User: The target is a carrier domain-containing protein from Enterobacterales: MIDYNEVYSKVRDMLCEAKDMELASISEDMPLSQLKLDSLDYVELMLLANKEFGVTIETDVFADKPELKLRELCEFISQQSL

The starting antibody Fv, numbered sequentially along each chain, is: VH: QVQLQESGPGLVKPSETLSLTCTVSGFTYKHALNHWVRQAPGKGLEWLGVISTKGLSFYNTPFTSRLTISVDTSKNQFSLKLSSVTAADTAVYYCARLEPPDETHWGQGTLVTVSS VL: EIVLTQSPDFQSVTPKEKVTITCRASQSVSTLLHWYQQKPDQSPKLLIKHASTLESGIPSRFSGSGSGTDFTLTINSLEAEDAATYYCQQTMRLPSTFGQGTKLEIK

Modelled complex:
């Protein structure tokens, strides 16, 4: 079982590095649309989820969900870890 | 600015390992995806796999048992190894790099021939 | 794995004509579909990214449209230098895949 806080920490760190953001500028309540993710970022998230947590996610997890929050993505990954 | 150059032997014997290196210059190592793509003579483009600058990789399904992609950040290189090659692996091999914001750069390609 | 099927496989065209190439995906790729041009003995060259965004330095006679499963590359007034093979590529899912290619020749 994968702890939510571990998932959030790793995802946040990846996003901050990818988008040149300070850790303080990202929160769990932030909509993913606010991060302005590009195709490189989506692939990086898929690689991270697969290799770090053994979870396969596809881009349609994000599709048609403009208000999806970072917390909700991390909860999805955490819940799929079994 | 970003330049990619493939290097490695142009001739490989059947059953041996094909080994190529892509040297990348004119970049930052902050967040990139490095790809290998090949093209058999007269055929289309075939995506082989990807590796991130942190070493996370994914290989196309037919190659999962034979393909290894690695990155060496100290040398600004990423590499491809394909084991147990046959004539079907004869192709031009391209390296490619995706950088933010969605910039794609390709090497010139290198022909690798698998022959006795 | 998402299969991309291009049409036509080959087309012989007269300069100044409008050319349309289609790419159909076996499942939705949203707008994560890209078009490449490849001339003999050259690396692929990105023309269109994200279905419809023209890459910097590419002539405006090239355009792309579509989303989901059906995509089109259009050349509005063909130039002789446009003789090449064209590929679509999806990056929605791993593994990434290319269409089989469309070869354009000039009459």
């Amino acid at each position: 079982m994968i702890d939510y806080n571990e998932v959030y920490s790793k995802v946040r760190d990846m996003l901050c590095e990818a988008k040149d953001m300070e850790l303080a500028s990202i929160s769990e309540d932030m909509p993913l649309s606010q991060l302005k993710l590009d195709s490189l970022d989506y692939v990086e998230l898929m690689l991270l989820a697969n290799k770090e947590f053994g979870v396969t996610i596809e881009t349609d997890v994000f599709a048609d969900k403009p208000e999806l929050k970072l917390r909700e993505l991390c909860e999805f990954i955490s819940q799929q870890s079994l | 600015q970003v330049q990619l150059q493939e290097s490695g032997p142009g001739l490989v014997k059947p059953s041996e390992t094909l080994s190529l290196t892509c040297t990348v210059s004119g970049f930052t190592y902050k967040h990139a995806l490095n790809h290998w793509v090949r093209q058999a003579p007269g055929k289309g483009l075939e995506w082989l796999g990807v590796i991130s600058t942190k070493g996370l990789s994914f290989y196309n399904t037919p190659f999962t048992s034979r393909l290894t992609i690695s990155v060496d950040t100290s040398k600004n290189q990423f590499s491809l190894k394909l084991s147990s090659v046959t004539a079907a692996d004869t192709a031009v091999y391209y390296c490619a790099r995706l950088e933010p914001p969605d910039e794609t750069h390709w090497g010139q390609g290198t022909l690798v021939t698998v022959s006795s | 794995e998402i299969v991309l099927t291009q049409s036509p496989d080959f087309q012989s065209v007269t300069p100044k004509e409008k050319v349309t190439i289609t790419c159909r995906a076996s499942q939705s790729v949203s707008t994560l579909l890209h078009w490449y041009q490849q001339k003999p003995d050259q690396s692929p060259k990105l023309l269109i990214k994200h279905a419809s965004t023209l890459e910097s330095g590419i002539p405006s006679r090239f355009s792309g449209s579509g989303s989901g499963t059906d995509f089109t590359l259009t050349i509005n007034s063909l130039e002789a230098e446009d003789a090449a093979t064209y590929y679509c590529q999806q990056t929605m899912r791993l593994p990434s895949t290319f269409g089989q290619g469309t070869k354009l020749e000039i009459k």

Every structure and binding outcome here is computed rather than measured.

What do the heavy-chain mutation H:L33I and light-chain mutation L:R93Y do together?

Advisor: Predicted affinity is essentially unchanged, so the start remains the incumbent. H:Ile33 rests against target Leu40 and Val43, as leucine does. L:Tyr93 keeps contact with target Glu58 but gives up arginine's salt bridges to Glu58 and Asp60, suggesting that they are dispensable.

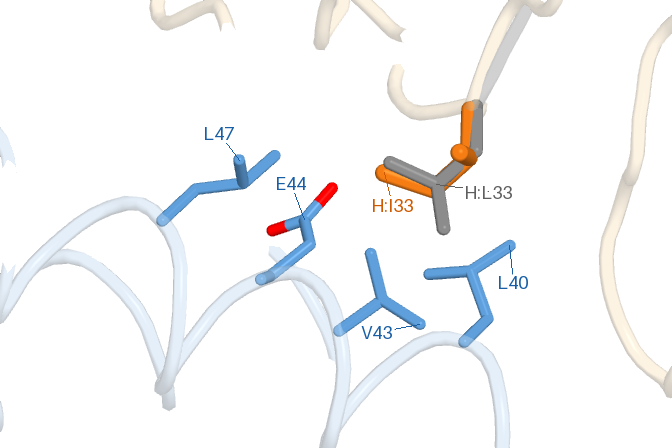
H:L33I near target Leu40 and Val43, with the old side chain gray, the new one orange and target residues blue. Here and below, any dashes link polar atoms that lie close in one sampled model; the discussion ignores those that don't recur across predictions.

User: What about H:F58E?

Advisor: It makes no appreciable predicted difference. H:Phe58 only grazes target Leu47, while glutamate forms a salt bridge with target Lys51. The cost of shedding water may offset that attraction.

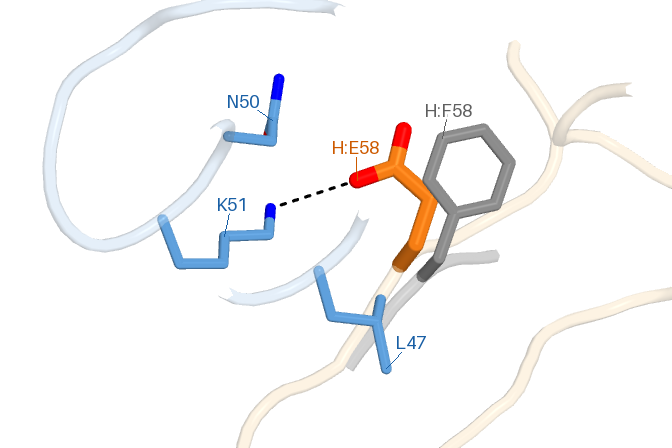
H:F58E beside target Leu47, Asn50 and Lys51.

User: And H:H31N with H:P101H?

Advisor: Predicted binding stays level. H:His31 contacts target Ala18, Leu40 and Glu44 and hydrogen-bonds to Asp41, whereas the smaller asparagine merely skims the surface. Replacing a proline that brushes target Asp38, H:His101 gains a backbone hydrogen bond there, possibly compensating.

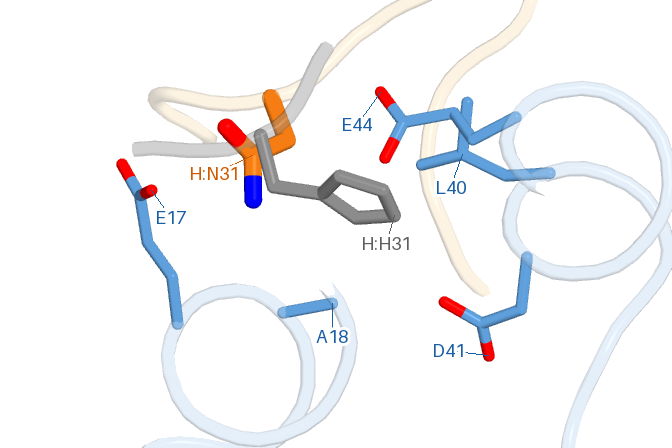
H:H31N among target Ala18, Leu40, Asp41 and Glu44.

User: How does H:L33Q with L:L32I fare?

Advisor: This mutant is predicted to bind more weakly. In the incumbent, H:Leu33 meets target Leu40 and Val43, and L:Leu32 meets target Thr59. Polar glutamine may suit that hydrophobic pair poorly, but the mutant cannot be placed reliably and neither mutation is isolated.

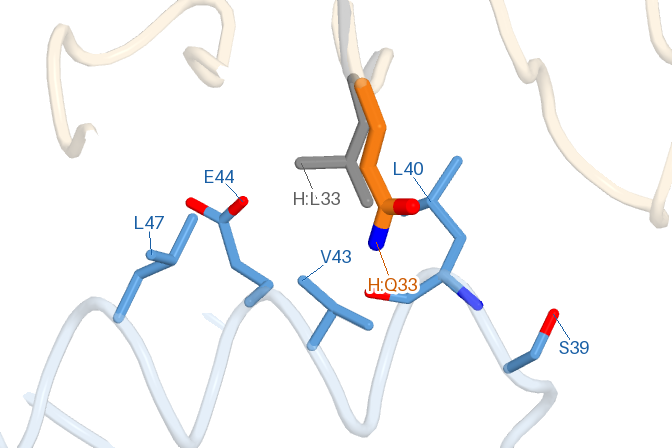
H:L33Q overlaid on the incumbent's pose, near target Leu40 and Val43.

User: What happens with H:K30Q and H:D102R?

Advisor: Predicted affinity decreases. H:Lys30 lies at the fringe of target Glu17 and Asp20, while H:Asp102 hydrogen-bonds to target Ser39 beside the like-charged Asp38. Arginine might seem a better neighbor for that acid, but without a trustworthy mutant structure, the contacts leave the loss unexplained.

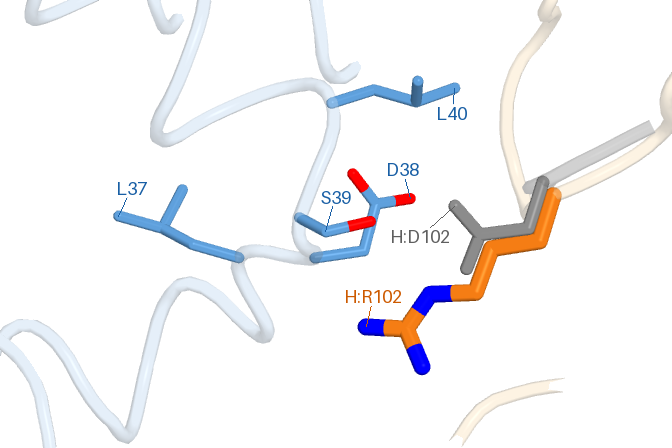
H:D102R beside target Asp38 and Ser39.

User: And H:K54D with L:L32N?

Advisor: The pair brings a predicted loss. H:Lys54 forms a salt bridge with target Glu17, and L:Leu32 leans on target Thr59. The new contacts are uncertain, but aspartate could repel Glu17, and asparagine offers less nonpolar surface.

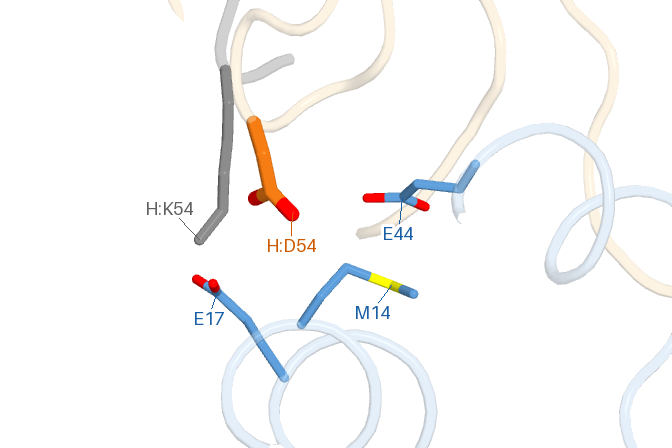
H:K54D near target Met14, Glu17 and Glu44.

User: What do H:L98W and L:P95T do?

Advisor: They give a predicted gain, and this mutant becomes the incumbent. H:Trp98 touches target Leu40 less than leucine does, and neither residue at L:95 steadily contacts the target. Elsewhere, H:Phe58 settles against target Asn50, H:His31 leaves target Ala18, and H:Asp102 no longer crowds target Asp38 with like charge. The benefit may be indirect and cannot be assigned to either mutation.

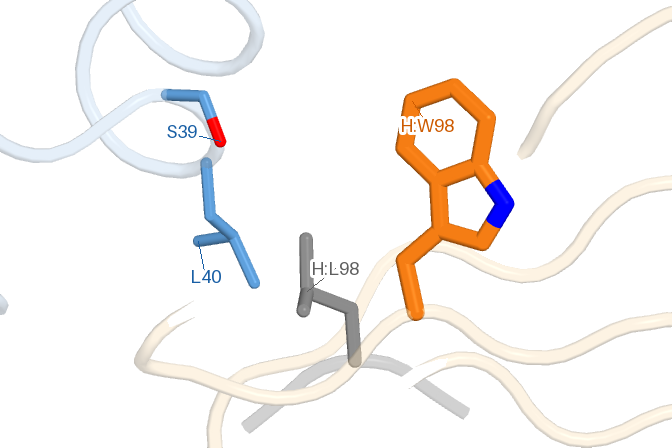
H:L98W beside target Ser39 and Leu40.

User: What about L:R93Y alone on that background?

Advisor: Predicted affinity holds steady. Tyrosine keeps the packing against target Glu58 without the salt bridge, while H:His31 regains target Ala18 and hydrogen-bonds to the Glu17 backbone. Positive charge at L:93 again looks optional.

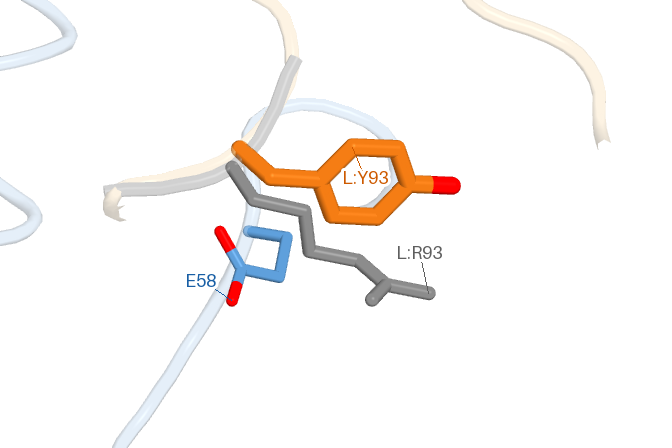
L:R93Y beside target Glu58.

User: How about H:L33W with L:M92L?

Advisor: The predicted loss is large. H:Leu33 fits against target Leu40 and Val43, where tryptophan may be too bulky. L:Met92 lies against target Thr59 and Asp60, with backbone hydrogen bonds to Thr59 that a branched side chain could disturb. No dependable pose emerges to distinguish these possibilities.

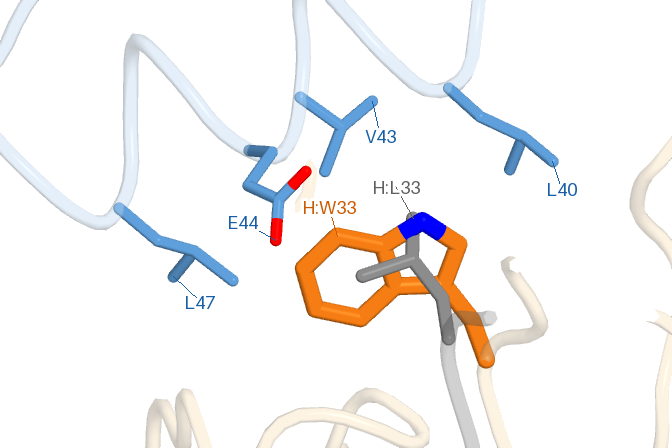
H:L33W among target Leu40, Val43, Glu44 and Leu47.

User: And H:L56K with L:L94F?

Advisor: Predicted affinity decreases sharply. H:Leu56 covers target Leu47 and Lys51, and L:Leu94 covers target Met46 and Leu47. The mutant's placement is unresolved, but lysine could repel Lys51, and phenylalanine could crowd the helix.

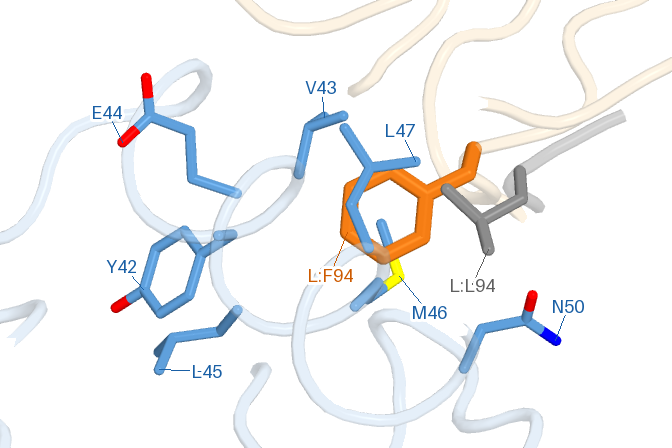
L:L94F overlaid on the incumbent's pose, near target Met46 and Leu47.

User: What comes of H:F58A with L:R93Q?

Advisor: Predicted binding is about the same. H:Ala58 loses the ring's contact with target Asn50 and only brushes Leu47, while L:Leu94 picks up Asn50. L:Gln93 stays against target Glu58, exchanging the salt bridge for a hydrogen bond.

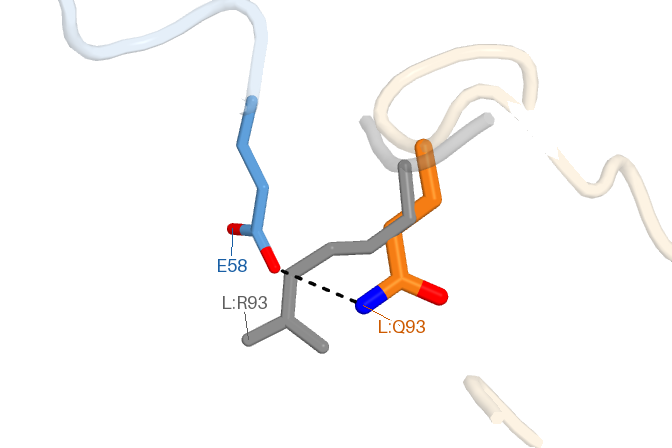
L:R93Q beside target Glu58.

User: What does H:S52N do?

Advisor: This mutant is predicted to bind more tightly and becomes the incumbent. Serine scarcely reaches target Leu47, whereas the longer asparagine rests against it and hydrogen-bonds to target Glu44. The amide appears well suited to this meeting of nonpolar and acidic surface. H:Ser57 also regains a backbone hydrogen bond with target Lys51.

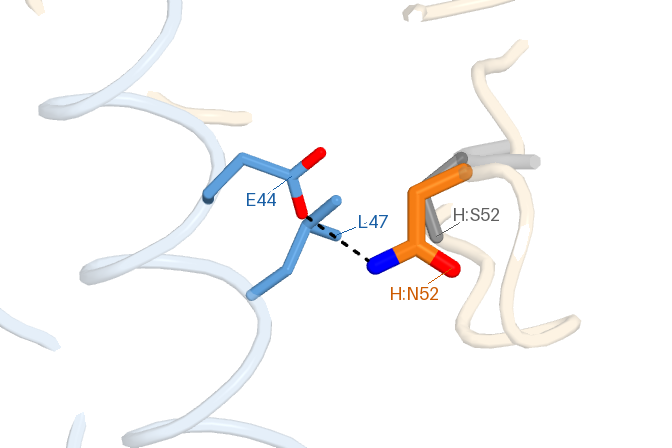
H:S52N beside target Glu44 and Leu47.

User: And H:L33T with L:L94I?

Advisor: Together they produce a predicted loss. H:Thr33 keeps target Val43 and Glu44 but loses Leu40. L:Ile94 retains target Met46 and Leu47, and L:Ser30 gains a hydrogen bond to target Asp64. Threonine's shorter reach is a plausible cause, though it is not isolated.

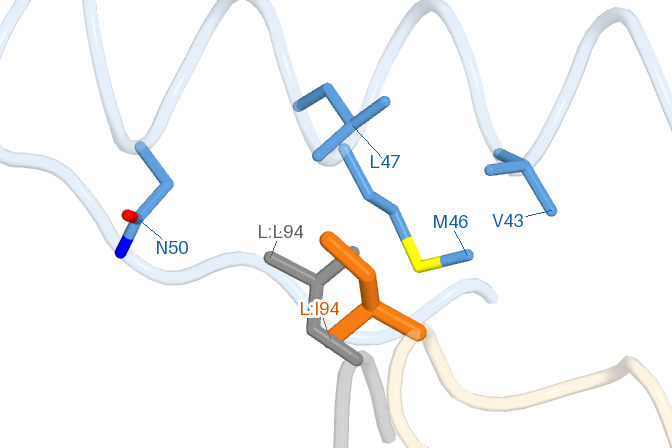
L:L94I near target Met46 and Leu47.

User: How does L:L32R compare?

Advisor: Predicted affinity is effectively unaltered. Arginine lies against target Thr59 as leucine does, perhaps using its hydrocarbon stem, and adds no salt bridge. H:His31 gains packing and a backbone hydrogen bond with target Glu17, without evident benefit.

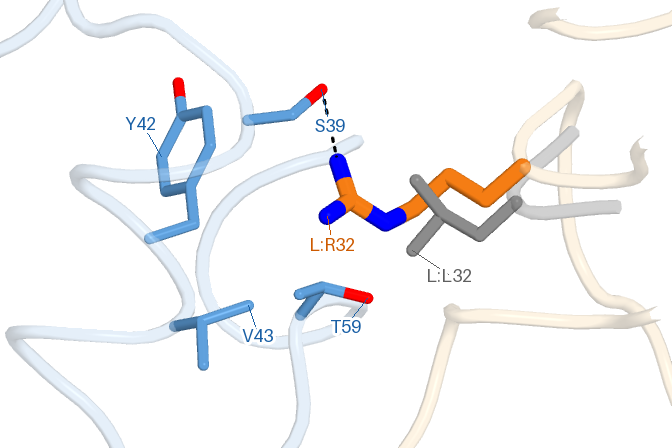
L:L32R near target Tyr42, Val43 and Thr59.

User: What about H:P100Y with L:T91V?

Advisor: The mutant is predicted to bind more weakly. H:Pro100 sits against target Leu40, while tyrosine only skims Leu40 and Asp38. L:Val91 loses threonine's faint contact with target Thr59. Proline's compact ring may fit better or brace the loop, although either mutation could be responsible.

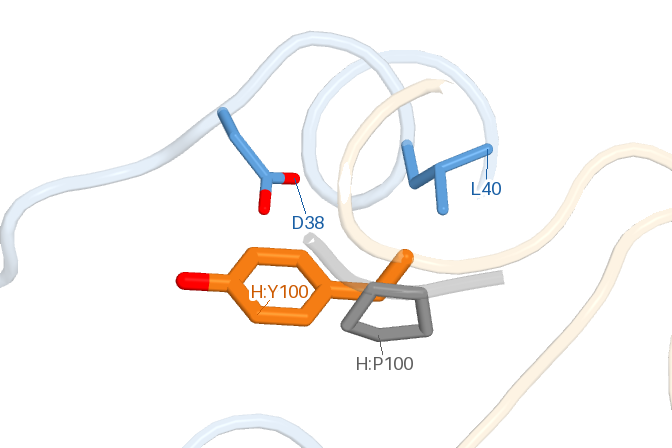
H:P100Y beside target Asp38 and Leu40.

User: And H:F58V?

Advisor: Predicted affinity decreases. Valine contacts target Leu47 in place of phenylalanine's Asn50, and H:His31 gains contact with target Glu17. Since glutamate and alanine are tolerated at H:58 in earlier backgrounds, losing the ring does not by itself explain this.

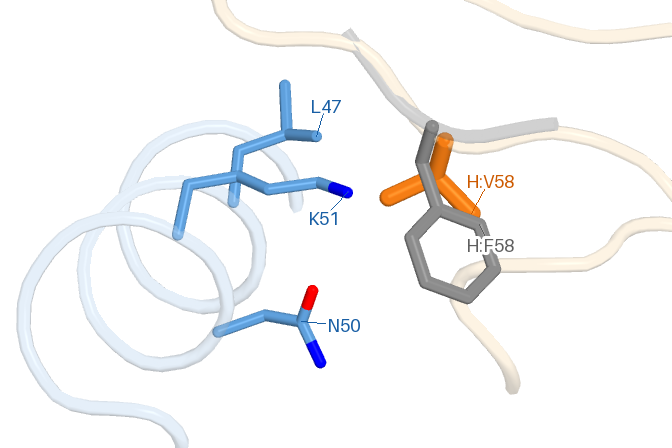
H:F58V near target Leu47, Asn50 and Lys51.

User: What happens with L:S30T and L:L94V?

Advisor: There is a predicted loss. L:Val94 keeps target Met46 but no longer reaches Leu47, and L:Thr30 loses serine's marginal contact with target Asp64. Reduced hydrophobic coverage seems the likelier cause, though the effects are not separated.

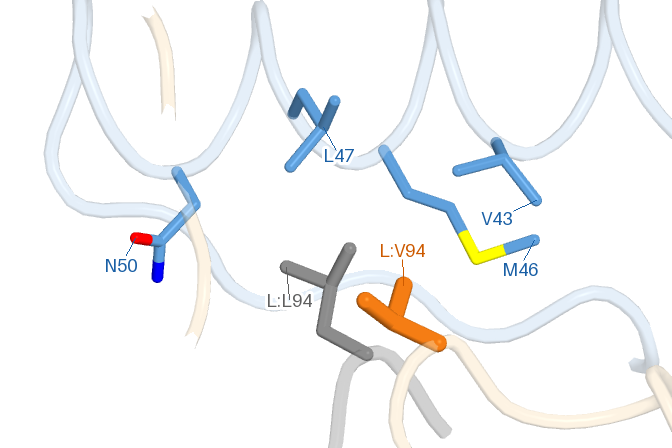
L:L94V near target Met46 and Leu47.

User: How about H:P101G with L:R93Q?

Advisor: Predicted affinity increases, making this the incumbent. H:Gly101 lightly touches target Asp38, where proline has no steady contact. L:Gln93 stays against target Glu58, with a hydrogen bond replacing the salt bridge. Glycine may let CDR-H3 relax, but neither mutation can be credited alone.

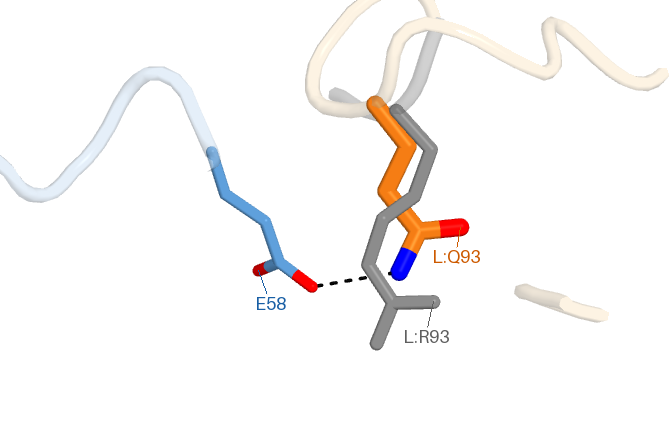
L:R93Q next to target Glu58.

User: Which design ranks highest overall?

Advisor: The Fv carrying H:S52N, H:L98W, H:P101G, L:R93Q and L:P95T: VH: QVQLQESGPGLVKPSETLSLTCTVSGFTYKHALNHWVRQAPGKGLEWLGVINTKGLSFYNTPFTSRLTISVDTSKNQFSLKLSSVTAADTAVYYCARWEPGDETHWGQGTLVTVSS VL: EIVLTQSPDFQSVTPKEKVTITCRASQSVSTLLHWYQQKPDQSPKLLIKHASTLESGIPSRFSGSGSGTDFTLTINSLEAEDAATYYCQQTMQLTSTFGQGTKLEIK

It is predicted to bind far more tightly than the start, with moderate confidence in its modelled interface.

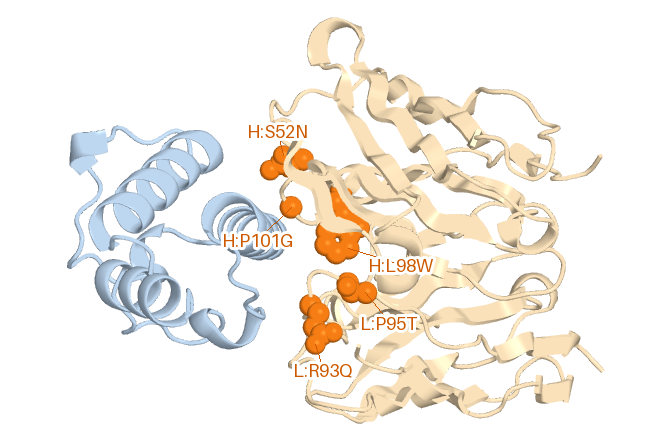
The whole complex, with the target pale blue, the binder pale orange and side chains differing from the start as orange spheres.

User: What does this target want from a binder?

Advisor: The predictions favor moderately sized nonpolar side chains over its helical hydrophobic patch: H:Leu33 on target Leu40 and Val43, H:Pro100 on Leu40, and L:Leu94 on Met46 and Leu47. Nearby, H:Leu56 meets target Lys51, H:Phe58 meets Asn50, and L:Met92 holds Thr59 through packing and backbone hydrogen bonds.

Around the patch, they favor polar partners for the target's acids: H:Asn52 for Glu44, the one isolated predicted gain, and H:Lys54 for Glu17. Neutral L:Gln93 suffices for Glu58. H:Trp98, L:Thr95 and H:Gly101 belong to favored pairs despite little direct contact.

Mutants that shorten or enlarge H:Leu33 or L:Leu94, make H:33 polar, replace H:Pro100, or set like charges opposite target Glu17 or Lys51 are predicted to bind more weakly. Those changes look best avoided, although each warning rests on paired mutations.